Target, the chemotaxis protein CheW from Actinomycetota: MVSASRRKADLTVARVGQLHIGFRLEAVQEVLMGTSITPVPLADPGCAGLINVRGEIMSVVDLAARLDVEPQPEDGKPPSQVIVRTSRGLVAVTVDRVNDVVHAPAEAHEEVQAQTAEFFSGAYALAGRLVLVLDIDRVVWGNIRDAAA

Starting antibody Fv, with heavy (HC) and light (LC) chains each numbered sequentially: VH: EVQLQESGPSLVKPSQTLSLTCSVTGDSIDFGSWSWIRKFPGNKLEYMGYINLIGQTSYHPSLKSRISITRDTSKNQYYLQLNSVTTEDTATYYCASRRRFVWGAGTTVTVSS VL: DIVLTQSPATLSVTPGDSVSLSCRASQSVTYYLHWYQQKSHESPRLLIKYVNYLQSGIPSRFSGSGSGTDFTLSINSVETEDFGMYFCQQSFTQPSTFGGGTKLEIK

Modelled complex:
Amino acid sequence: MVSASRRKADLTVARVGQLHIGFRLEAVQEVLMGTSITPVPLADPGCAGLINVRGEIMSVVDLAARLDVEPQPEDGKPPSQVIVRTSRGLVAVTVDRVNDVVHAPAEAHEEVQAQTAEFFSGAYALAGRLVLVLDIDRVVWGNIRDAAA
Amino acid sequence: EVQLQESGPSLVKPSQTLSLTCSVTGDSIDFGSWSWIRKFPGNKLEYMGYINLIGQTSYHPSLKSRISITRDTSKNQYYLQLNSVTTEDTATYYCASRRRFVWGAGTTVTVSS
Amino acid sequence: DIVLTQSPATLSVTPGDSVSLSCRASQSVTYYLHWYQQKSHESPRLLIKYVNYLQSGIPSRFSGSGSGTDFTLSINSVETEDFGMYFCQQSFTQPSTFGGGTKLEIK
């Protein structure tokens, strides 16, 4: 049996709390730092607000809250927003820091456990760390198991 | 509905290891983060730590040398071990779902000779 | 550690009064601020998460406001069932911390 998930990947790697999150490079439009977010008082807890990028208004998703991890902000550094293309348009995803772009070889691929496959489409063991490849549509638009509660 | 229940000894002698179990029903511990929190006499609350969805732990710095949080996803349980307890570890211990903000009923542990 | 200072320590009121409970953080916690109620012999119950998201089953007389370092829990027209302890919690940076609590008691 050959899994389609056992392939190389180009990833933008970001840190969210203790997690290393990979965004597939083809889905990333740009990375912003220090951008002001306009709060939305009645927003979903996983939505940090709105952002205006050159006239385009989009939602900002708080990825730490969405994945239920504690953010680990760095002193004196604002968080970053990764602007991602989703099936329903552009969304900004807040992360603690964007690190680098990596070219993950197929042999670094690891299967995600079934209980986490809902949120991640793959994983790569790179340089002593596990990079979890985000399933953007499921995390941004999907109904995470207790989000409706 | 999610429910959490702590179990373990109510009395532990100084220098021993405190071991508690949290049994979870109504939700799976393989997603989200799962915490231990304690309340001291005098109503001071301390967030001891948690275990996240991929099994990584985060501990209060003052406890890091003697705390361990582990889980068994097949039993839907997670555990607290606190080594080398003293009378200052006497508290009510709670397990809690971080994402659902739901706490167990709590179990009071007295550390005394 | 981020210190959360709750004030007042004790608030004595008559049912029907409206009250505000303060939680002040020693540094910004953005919107990662939550409010709990704890009655005698019970575990804490979440009232509000992320500053102002009132939880299902909590009466609408409870509301939250604030941002950054200054946060308020408001109770409009206190009822006898509201007496007890109130705690704030920040979950922005490790370690997560709690305030010292405000005791709401009958006058």
């Amino acid at each position: 049996m050959v899994s389609a998930s056992r392939r190389k990947a180009d990833l933008t790697v970001a840190r969210v709390g203790q997690l290393h999150i990979g965004f597939r490079l083809e889905a990333v439009q740009e990375v912003l730092m220090g951008t002001s977010i306009t709060p939305v008082p009645l927003a979903d807890p996983g939505c940090a607000g709105l952002i205006n990028v050159r006239g385009e208004i989009m939602s900002v998703v708080d990825l730490a809250a969405r994945l239920d991890v504690e953010p680990q902000p760095e002193d004196g550094k604002p968080p970053s927003q990764v602007i991602v293309r989703t099936s329903r348009g552009l969304v900004a995803v807040t992360v603690d820091r964007v690190n680098d772009v990596v070219h993950a070889p197929a042999e670094a691929h690891e299967e995600v456990q079934a209980q986490t496959a809902e949120f991640f489409s793959g994983a790569y063991a790179l340089a002593g760390r596990l990079v979890l490849v985000l399933d953007i549509d499921r995390v941004v638009w999907g109904n995470i198991r207790d989000a409706a509660a | 509905e999610v429910q959490l229940q702590e179990s373990g000894p109510s009395l532990v002698k100084p220098s021993q290891t405190l071991s508690l179990t949290c049994s979870v029903t109504g939700d799976s511990i393989d997603f989200g983060s799962w915490s231990w929190i304690r309340k001291f006499p005098g109503n001071k609350l301390e967030y001891m730590g948690y275990i996240n969805l991929i099994g990584q732990t985060s501990y209060h710095p003052s406890l890091k040398s003697r705390i361990s949080i582990t889980r068994d996803t097949s039993k839907n349980q997670y555990y607290l071990q606190l080594n080398s307890v003293t009378t200052e570890d006497t508290a009510t211990y709670y397990c809690a779902s971080r994402r659902r903000f739901v706490w167990g009923a709590g179990t009071t542990v007295t550390v005394s000779s | 550690d981020i210190v959360l200072t709750q004030s007042p320590a004790t608030l004595s009121v008559t049912p029907g009064d409206s009250v505000s409970l303060s939680c002040r953080a020693s540094q910004s916690v953005t919107y990662y601020l939550h409010w709990y109620q704890q009655k005698s012999h019970e575990s804490p119950r979440l009232l509000i998460k992320y500053v102002n998201y009132l939880q299902s089953g909590i009466p609408s007389r409870f509301s939250g406001s604030g941002s950054g370092t200054d946060f308020t829990l408001s109770i409009n027209s206190v009822e006898t069932e509201d007496f007890g302890m109130y705690f704030c919690q920040q979950s922005f940076t490790q370690p997560s911390t709690f305030g010292g609590g405000t005791k709401l008691e009958i006058k």

Every structure and outcome here is a model prediction, not an experimental result.

## Design 1: HC L53V/R98E

HC Leu53 grazes a hydrophobic target patch, while HC Arg98 lies along the target's Asp68, Val69 and Glu70, forming a salt bridge with Asp68. If both substitutions are made, the binder is predicted to bind far worse. No reliable pose emerges. Glutamate is probably repelled by the two acidic residues, although Val53 may contribute.

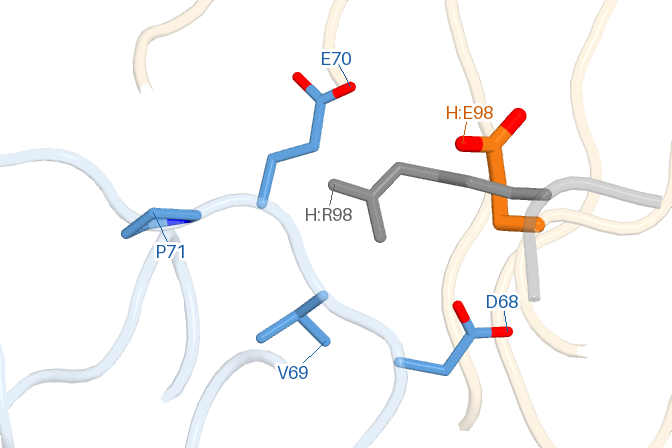
HC R98E beside target Asp68, Val69 and Glu70, with the old side chain gray, the new orange and the target blue. Dashes in these pictures mark polar contacts in a single prediction; only those that persist from model to model count as bonds in the text.

## Design 2: LC F92Y

LC Phe92 rests against target Pro71 and Pro73. On evaluation, the variant is predicted to bind more strongly and becomes the running best. Tyrosine keeps both contacts, as aromatic rings suit proline. No new contact explains the gain.

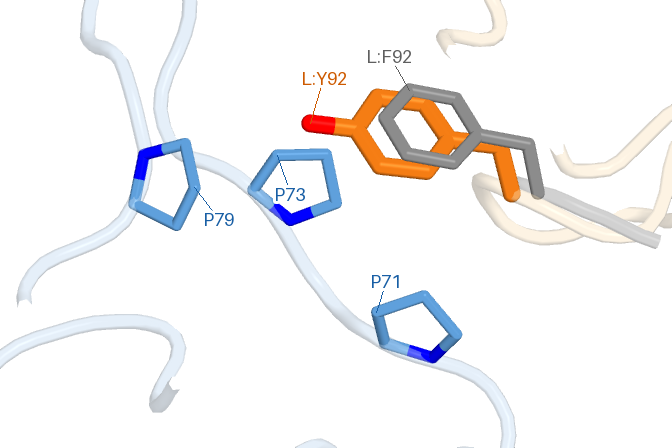
LC F92Y near target Pro71 and Pro73.

## Design 3: HC F31R/S58T

HC Phe31 packs against target Phe119 and Ile144, and HC Ser58 brushes target Gln18. One would expect this variant to bind more tightly than the running best, so both substitutions are kept. Arg31 forms a salt bridge with target Glu118, Thr58 hydrogen-bonds to Gln18, and HC Tyr50 gains a bond to the target's Glu70 backbone. These polar contacts plausibly outweigh the lost packing, but neither substitution can be credited alone.

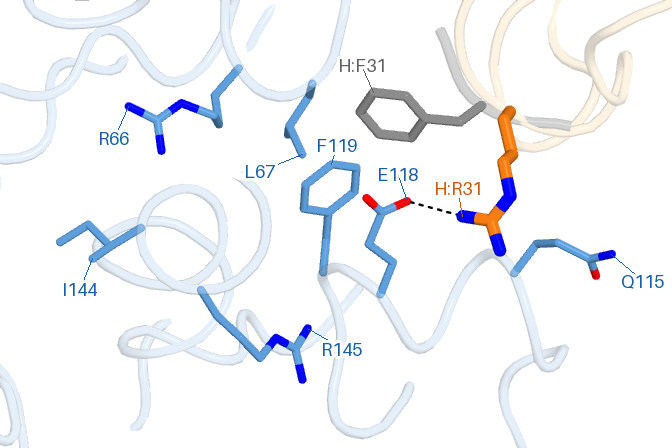
HC F31R near target Glu118, Phe119 and Ile144.

## Design 4: HC G32R and LC Y32L

HC Gly32 lies just within reach of target Asp68; LC Tyr32 hydrogen-bonds to target Asp62 and packs on Pro71. With these substitutions, predicted binding is far worse, and the pose is uncertain. Leucine cannot supply the hydrogen bond, and arginine may not fit where glycine sat.

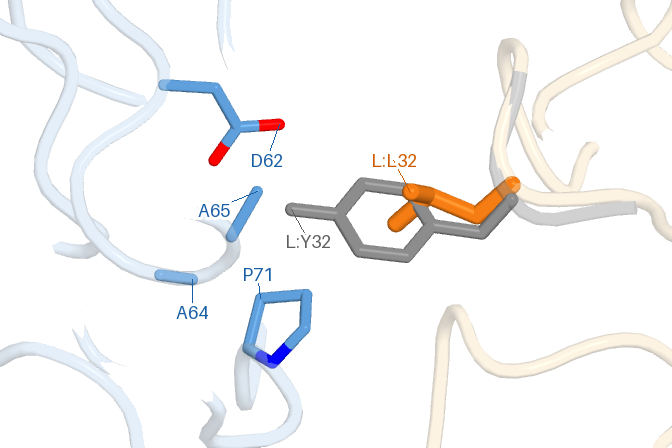
LC Y32L near target Asp62 and Pro71.

## Design 5: HC N52Q/I54Y

HC Asn52 skims target Gln18, Leu19 and Val69, while HC Ile54 nestles against Leu19 and Leu132. Evaluation predicts much weaker binding than the running best. Gln52 makes only light contact, and Tyr54 leaves Leu19 for target Thr116 and Leu130, retaining Leu132. The bonds to Gln18 and Glu118 disappear, suggesting that the larger side chains displace the loop.

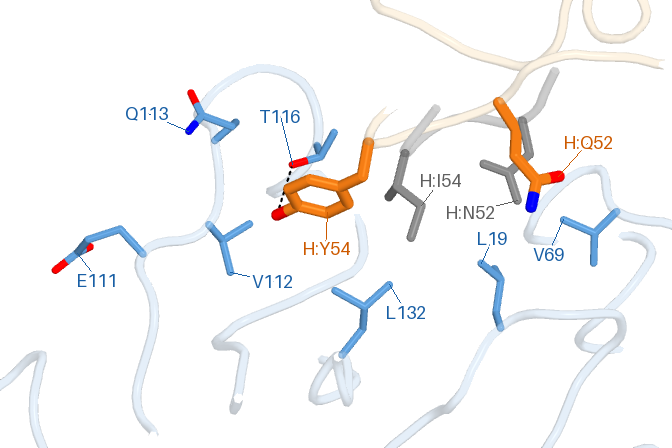
HC N52Q/I54Y near target Leu19, Val69, Thr116 and Leu132.

## Design 6: HC D30E/R31K and LC S96G

HC Asp30 hydrogen-bonds to target Gln115, HC Arg31 pairs with Glu118, and LC Ser96 grazes Glu70. The variant would be expected to bind more weakly. Glu30 only packs on Gln115, Lys31 forms no salt bridge, and Gly96 still grazes Glu70. HC Arg98 also loses packing. Conserving charge apparently does not conserve contact geometry.

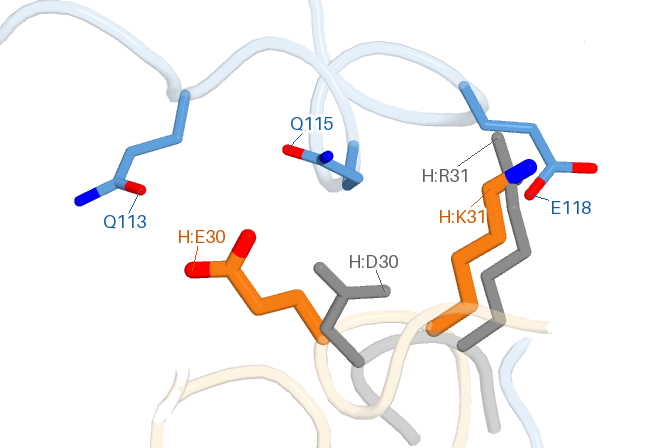
HC D30E/R31K near target Gln115 and Glu118.

## Design 7: HC S28V/R31Y and LC Y50T

HC Ser28 has no steady partner, HC Arg31 pairs with target Glu118, and LC Tyr50 covers target Ala65. If all three are replaced, the binder is predicted to bind far worse. The model settles on no clear pose. Losing the positive charge, the aromatic packing or both could be responsible.

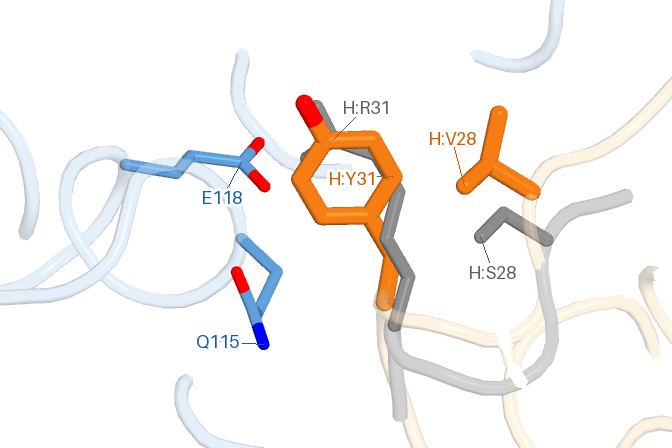
HC S28V/R31Y near target Gln115 and Glu118.

## Design 8: HC R31N/Y50T/T58H

HC Arg31 pairs with target Glu118, HC Tyr50 packs on Glu70 and bonds to its backbone, and HC Thr58 bonds to Gln18. This binder is computed to bind more weakly than the running best. Asn31 merely packs on target Gln115 and His58 on Gln18, while Thr50 loses steady contact. New contacts from LC Gln94 to target Glu70 and Gln72 seem insufficient compensation.

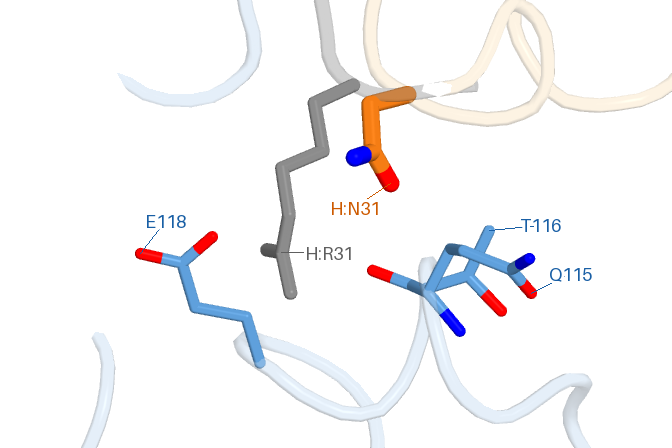
HC R31N near target Gln115 and Glu118.

## Design 9: LC Y31P/Y32G/Y92L

LC Tyr31 and Tyr32 both hydrogen-bond to target Asp62, and together with LC Tyr92 they cover Ala48, Pro71 and Pro73. One would expect far weaker binding from this variant. It has no dependable pose, probably because three rings and their hydroxyls vanish together. Proline and glycine may also reshape the loop.

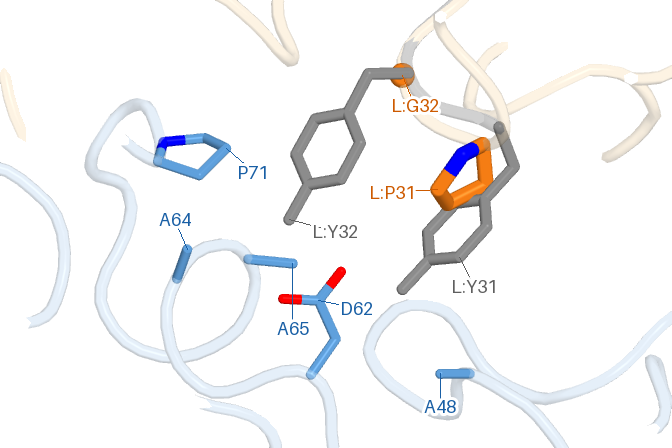
LC Y31P/Y32G overlaid on the running best's pose, near target Ala48, Asp62 and Pro71.

## Design 10: LC K49L

LC Lys49, a framework residue, leans on target Pro45. With leucine here, the binder is predicted to bind about equally well, and the running best stands. Leu49 keeps that contact, suggesting that the hydrocarbon portion matters more than the charge. Elsewhere, the LC gains packing while the HC loses some, along with Arg31's salt bridge.

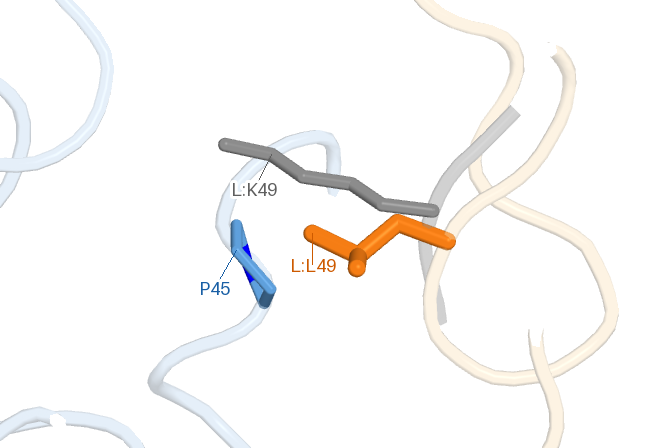
LC K49L beside target Pro45.

## Design 11: LC S91T

LC Ser91 lightly touches target Glu70 and Pro71. Evaluation predicts binding about as strong as the running best, which is retained. Thr91 makes the same faint contacts, so its extra methyl group appears to add little.

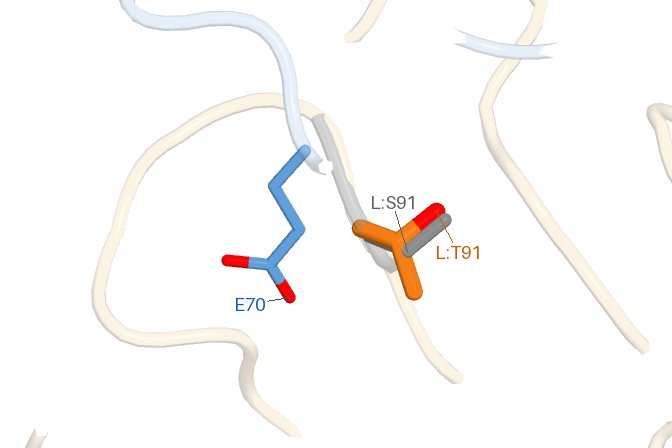
LC S91T beside target Glu70.

## Design 12: HC Y50N and LC Y92L/S96N

HC Tyr50 grips target Glu70, which LC Ser96 grazes, and LC Tyr92 spans target Pro71 and Pro73. This variant would be expected to bind more weakly. Asn96 and LC Gln94 gain hydrogen bonds to Glu70, but Asn50 and Leu92 scarcely reach the target, and HC Arg98 loses its backbone bond and packing at Asp68. The new bonds probably cannot repay these losses.

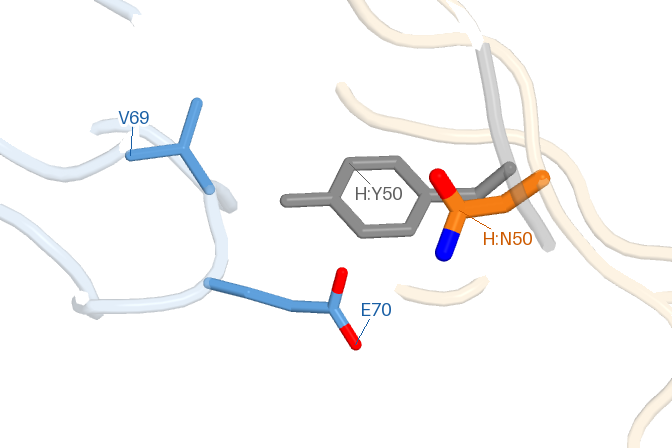
HC Y50N near target Val69 and Glu70.

## Design 13: LC Y50L/S91D

LC Tyr50 packs on target Ala65, and LC Ser91 sits near Glu70 and Pro71. If these substitutions are made, predicted binding is far worse, with no trustworthy pose. Aspartate may be repelled by Glu70, and leucine may cover Ala65 poorly; the two effects cannot be separated.

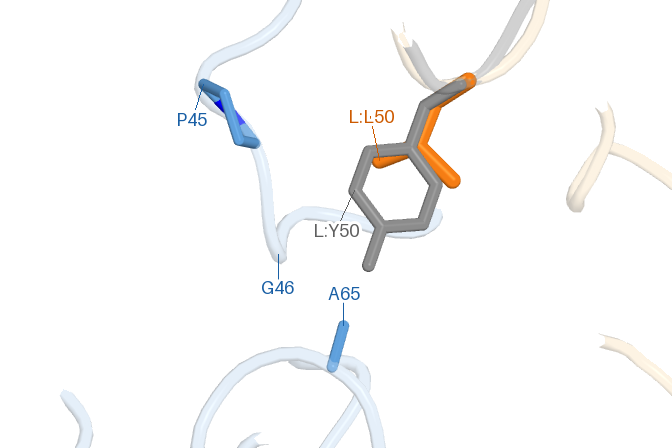
LC Y50L overlaid on the running best's pose, near target Pro45 and Ala65.

## Design 14: HC L53I and LC Y31I/N52G

HC Leu53 packs on target Phe119, LC Tyr31 covers Ala48 and bonds to Asp62, and LC Asn52 has no steady partner. The variant is computed to bind much more weakly, and its placement is unresolved. Losing the bond to Asp62 is one likely cause. A β-branched residue at HC 53, as in design 1, may be another.

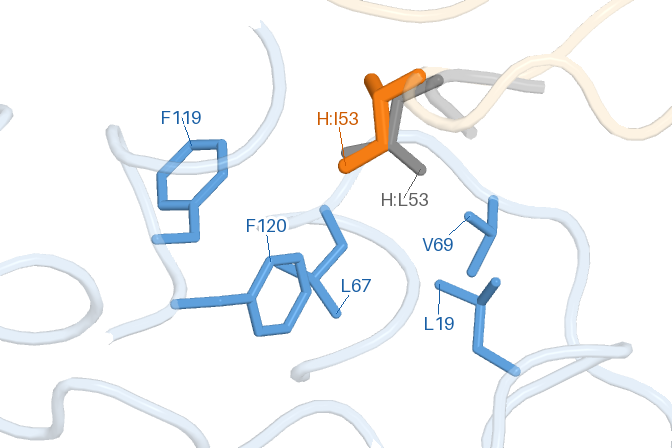
HC L53I near target Leu19, Phe119 and Phe120.

## Design 15: HC R100Y and LC T30S/S91G

HC Arg100 and LC Thr30 make no steady target contact in the running best, and LC Ser91 grazes target Glu70 and Pro71. One would expect this variant to bind more tightly, and all three substitutions are carried forward. The new residues add no contacts themselves, so the effect is probably indirect. HC Arg98 and Arg99 gain salt bridges to target Glu70 and Asp68, respectively, and HC Leu53 packs on Phe120. Meanwhile, HC Asp30 and Ser33 each lose a hydrogen bond, and HC Arg31 its salt bridge.

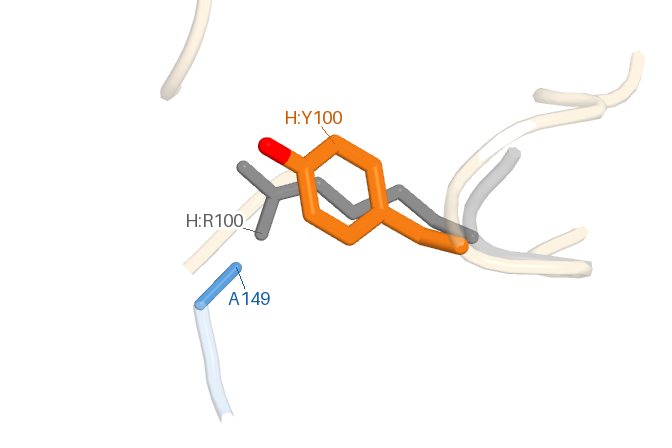
HC R100Y near target Ala149.

## Design 16: HC Y50N/N52Y

HC Tyr50 packs on target Val69 and Glu70 and bonds to the Glu70 backbone; HC Asn52 skims Gln18, Leu19 and Val69. With the two exchanged, the binder is predicted to bind far worse. Tyr52 reaches Val69 and bonds to Glu70, but Asn50 loses steady contact, and the HC Thr58 bond to Gln18 and HC Arg99 salt bridge to Asp68 disappear. The relocated ring apparently cannot replace the original.

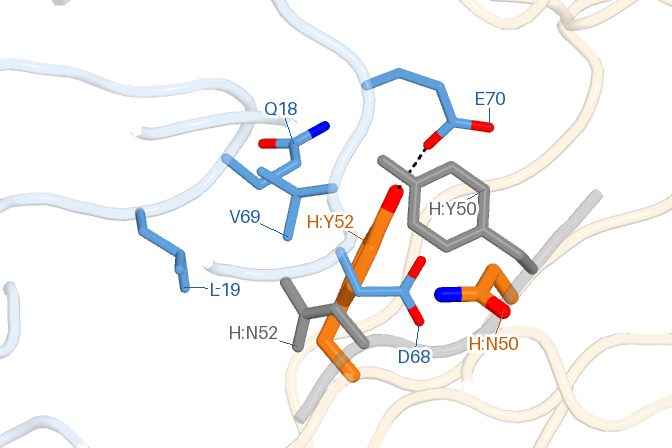
HC Y50N/N52Y near target Gln18, Val69 and Glu70.

## Design 17: HC R98W

HC Arg98 packs along target Asp68 to Glu70, bonding to the Asp68 backbone and pairing with Glu70. Evaluation predicts weaker binding than the running best. Trp98 still packs on both acidic residues but makes neither polar interaction, and HC Tyr50 and Ile54 also lose contacts. Bulk seems a poor replacement for positive charge here.

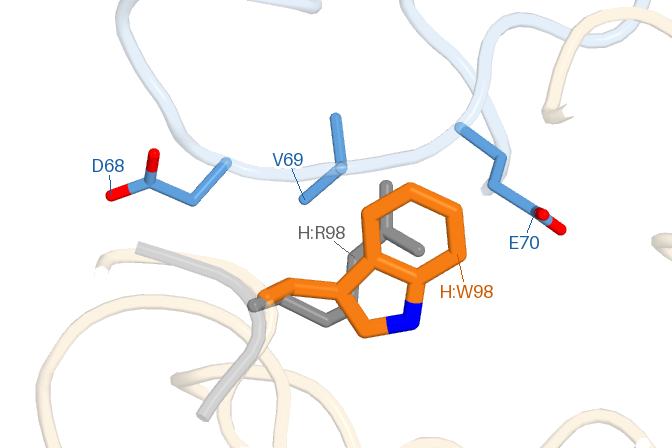
HC R98W beside target Asp68, Val69 and Glu70.

## What the target asks of a binder

Design 15 is the best overall, carrying HC F31R/S58T/R100Y and LC T30S/S91G/F92Y. It has a confidently modelled interface and is predicted to bind far better than the start.

Its sequence: VH: EVQLQESGPSLVKPSQTLSLTCSVTGDSIDRGSWSWIRKFPGNKLEYMGYINLIGQTTYHPSLKSRISITRDTSKNQYYLQLNSVTTEDTATYYCASRRYFVWGAGTTVTVSS VL: DIVLTQSPATLSVTPGDSVSLSCRASQSVSYYLHWYQQKSHESPRLLIKYVNYLQSGIPSRFSGSGSGTDFTLSINSVETEDFGMYFCQQGYTQPSTFGGGTKLEIK

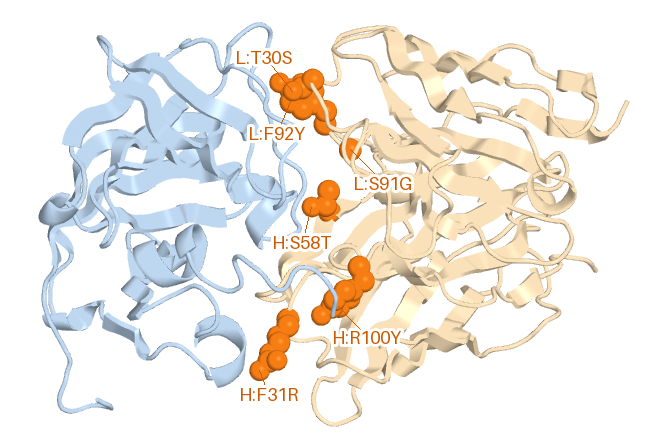
The final complex, with the target pale blue, the binder pale orange and side chains that differ from the start as orange spheres.

The predictions favor meeting the target's acidic Asp68 to Glu70 loop with arginines at HC 98 and 99 and tyrosine at HC 50. They favor LC tyrosines at 31 and 32 for bonding to target Asp62, at 50 for covering Ala65, and at 92 for packing on Pro71 and Pro73. HC Leu53 and Ile54 suit the hydrophobic patch of target Leu19, Phe120 and Leu132, while HC Thr58 bonds to Gln18. HC Arg31 is retained, though HC Arg99 is the partner of target Glu118 in the final model.

LC 49 tolerates leucine, and LC 91 accepts small, neutral residues. The predictions disfavor acids near target Asp68 and Glu70, extra bulk at HC 52 and 54, and removal of the contacting tyrosines, although these warnings rest on combined substitutions.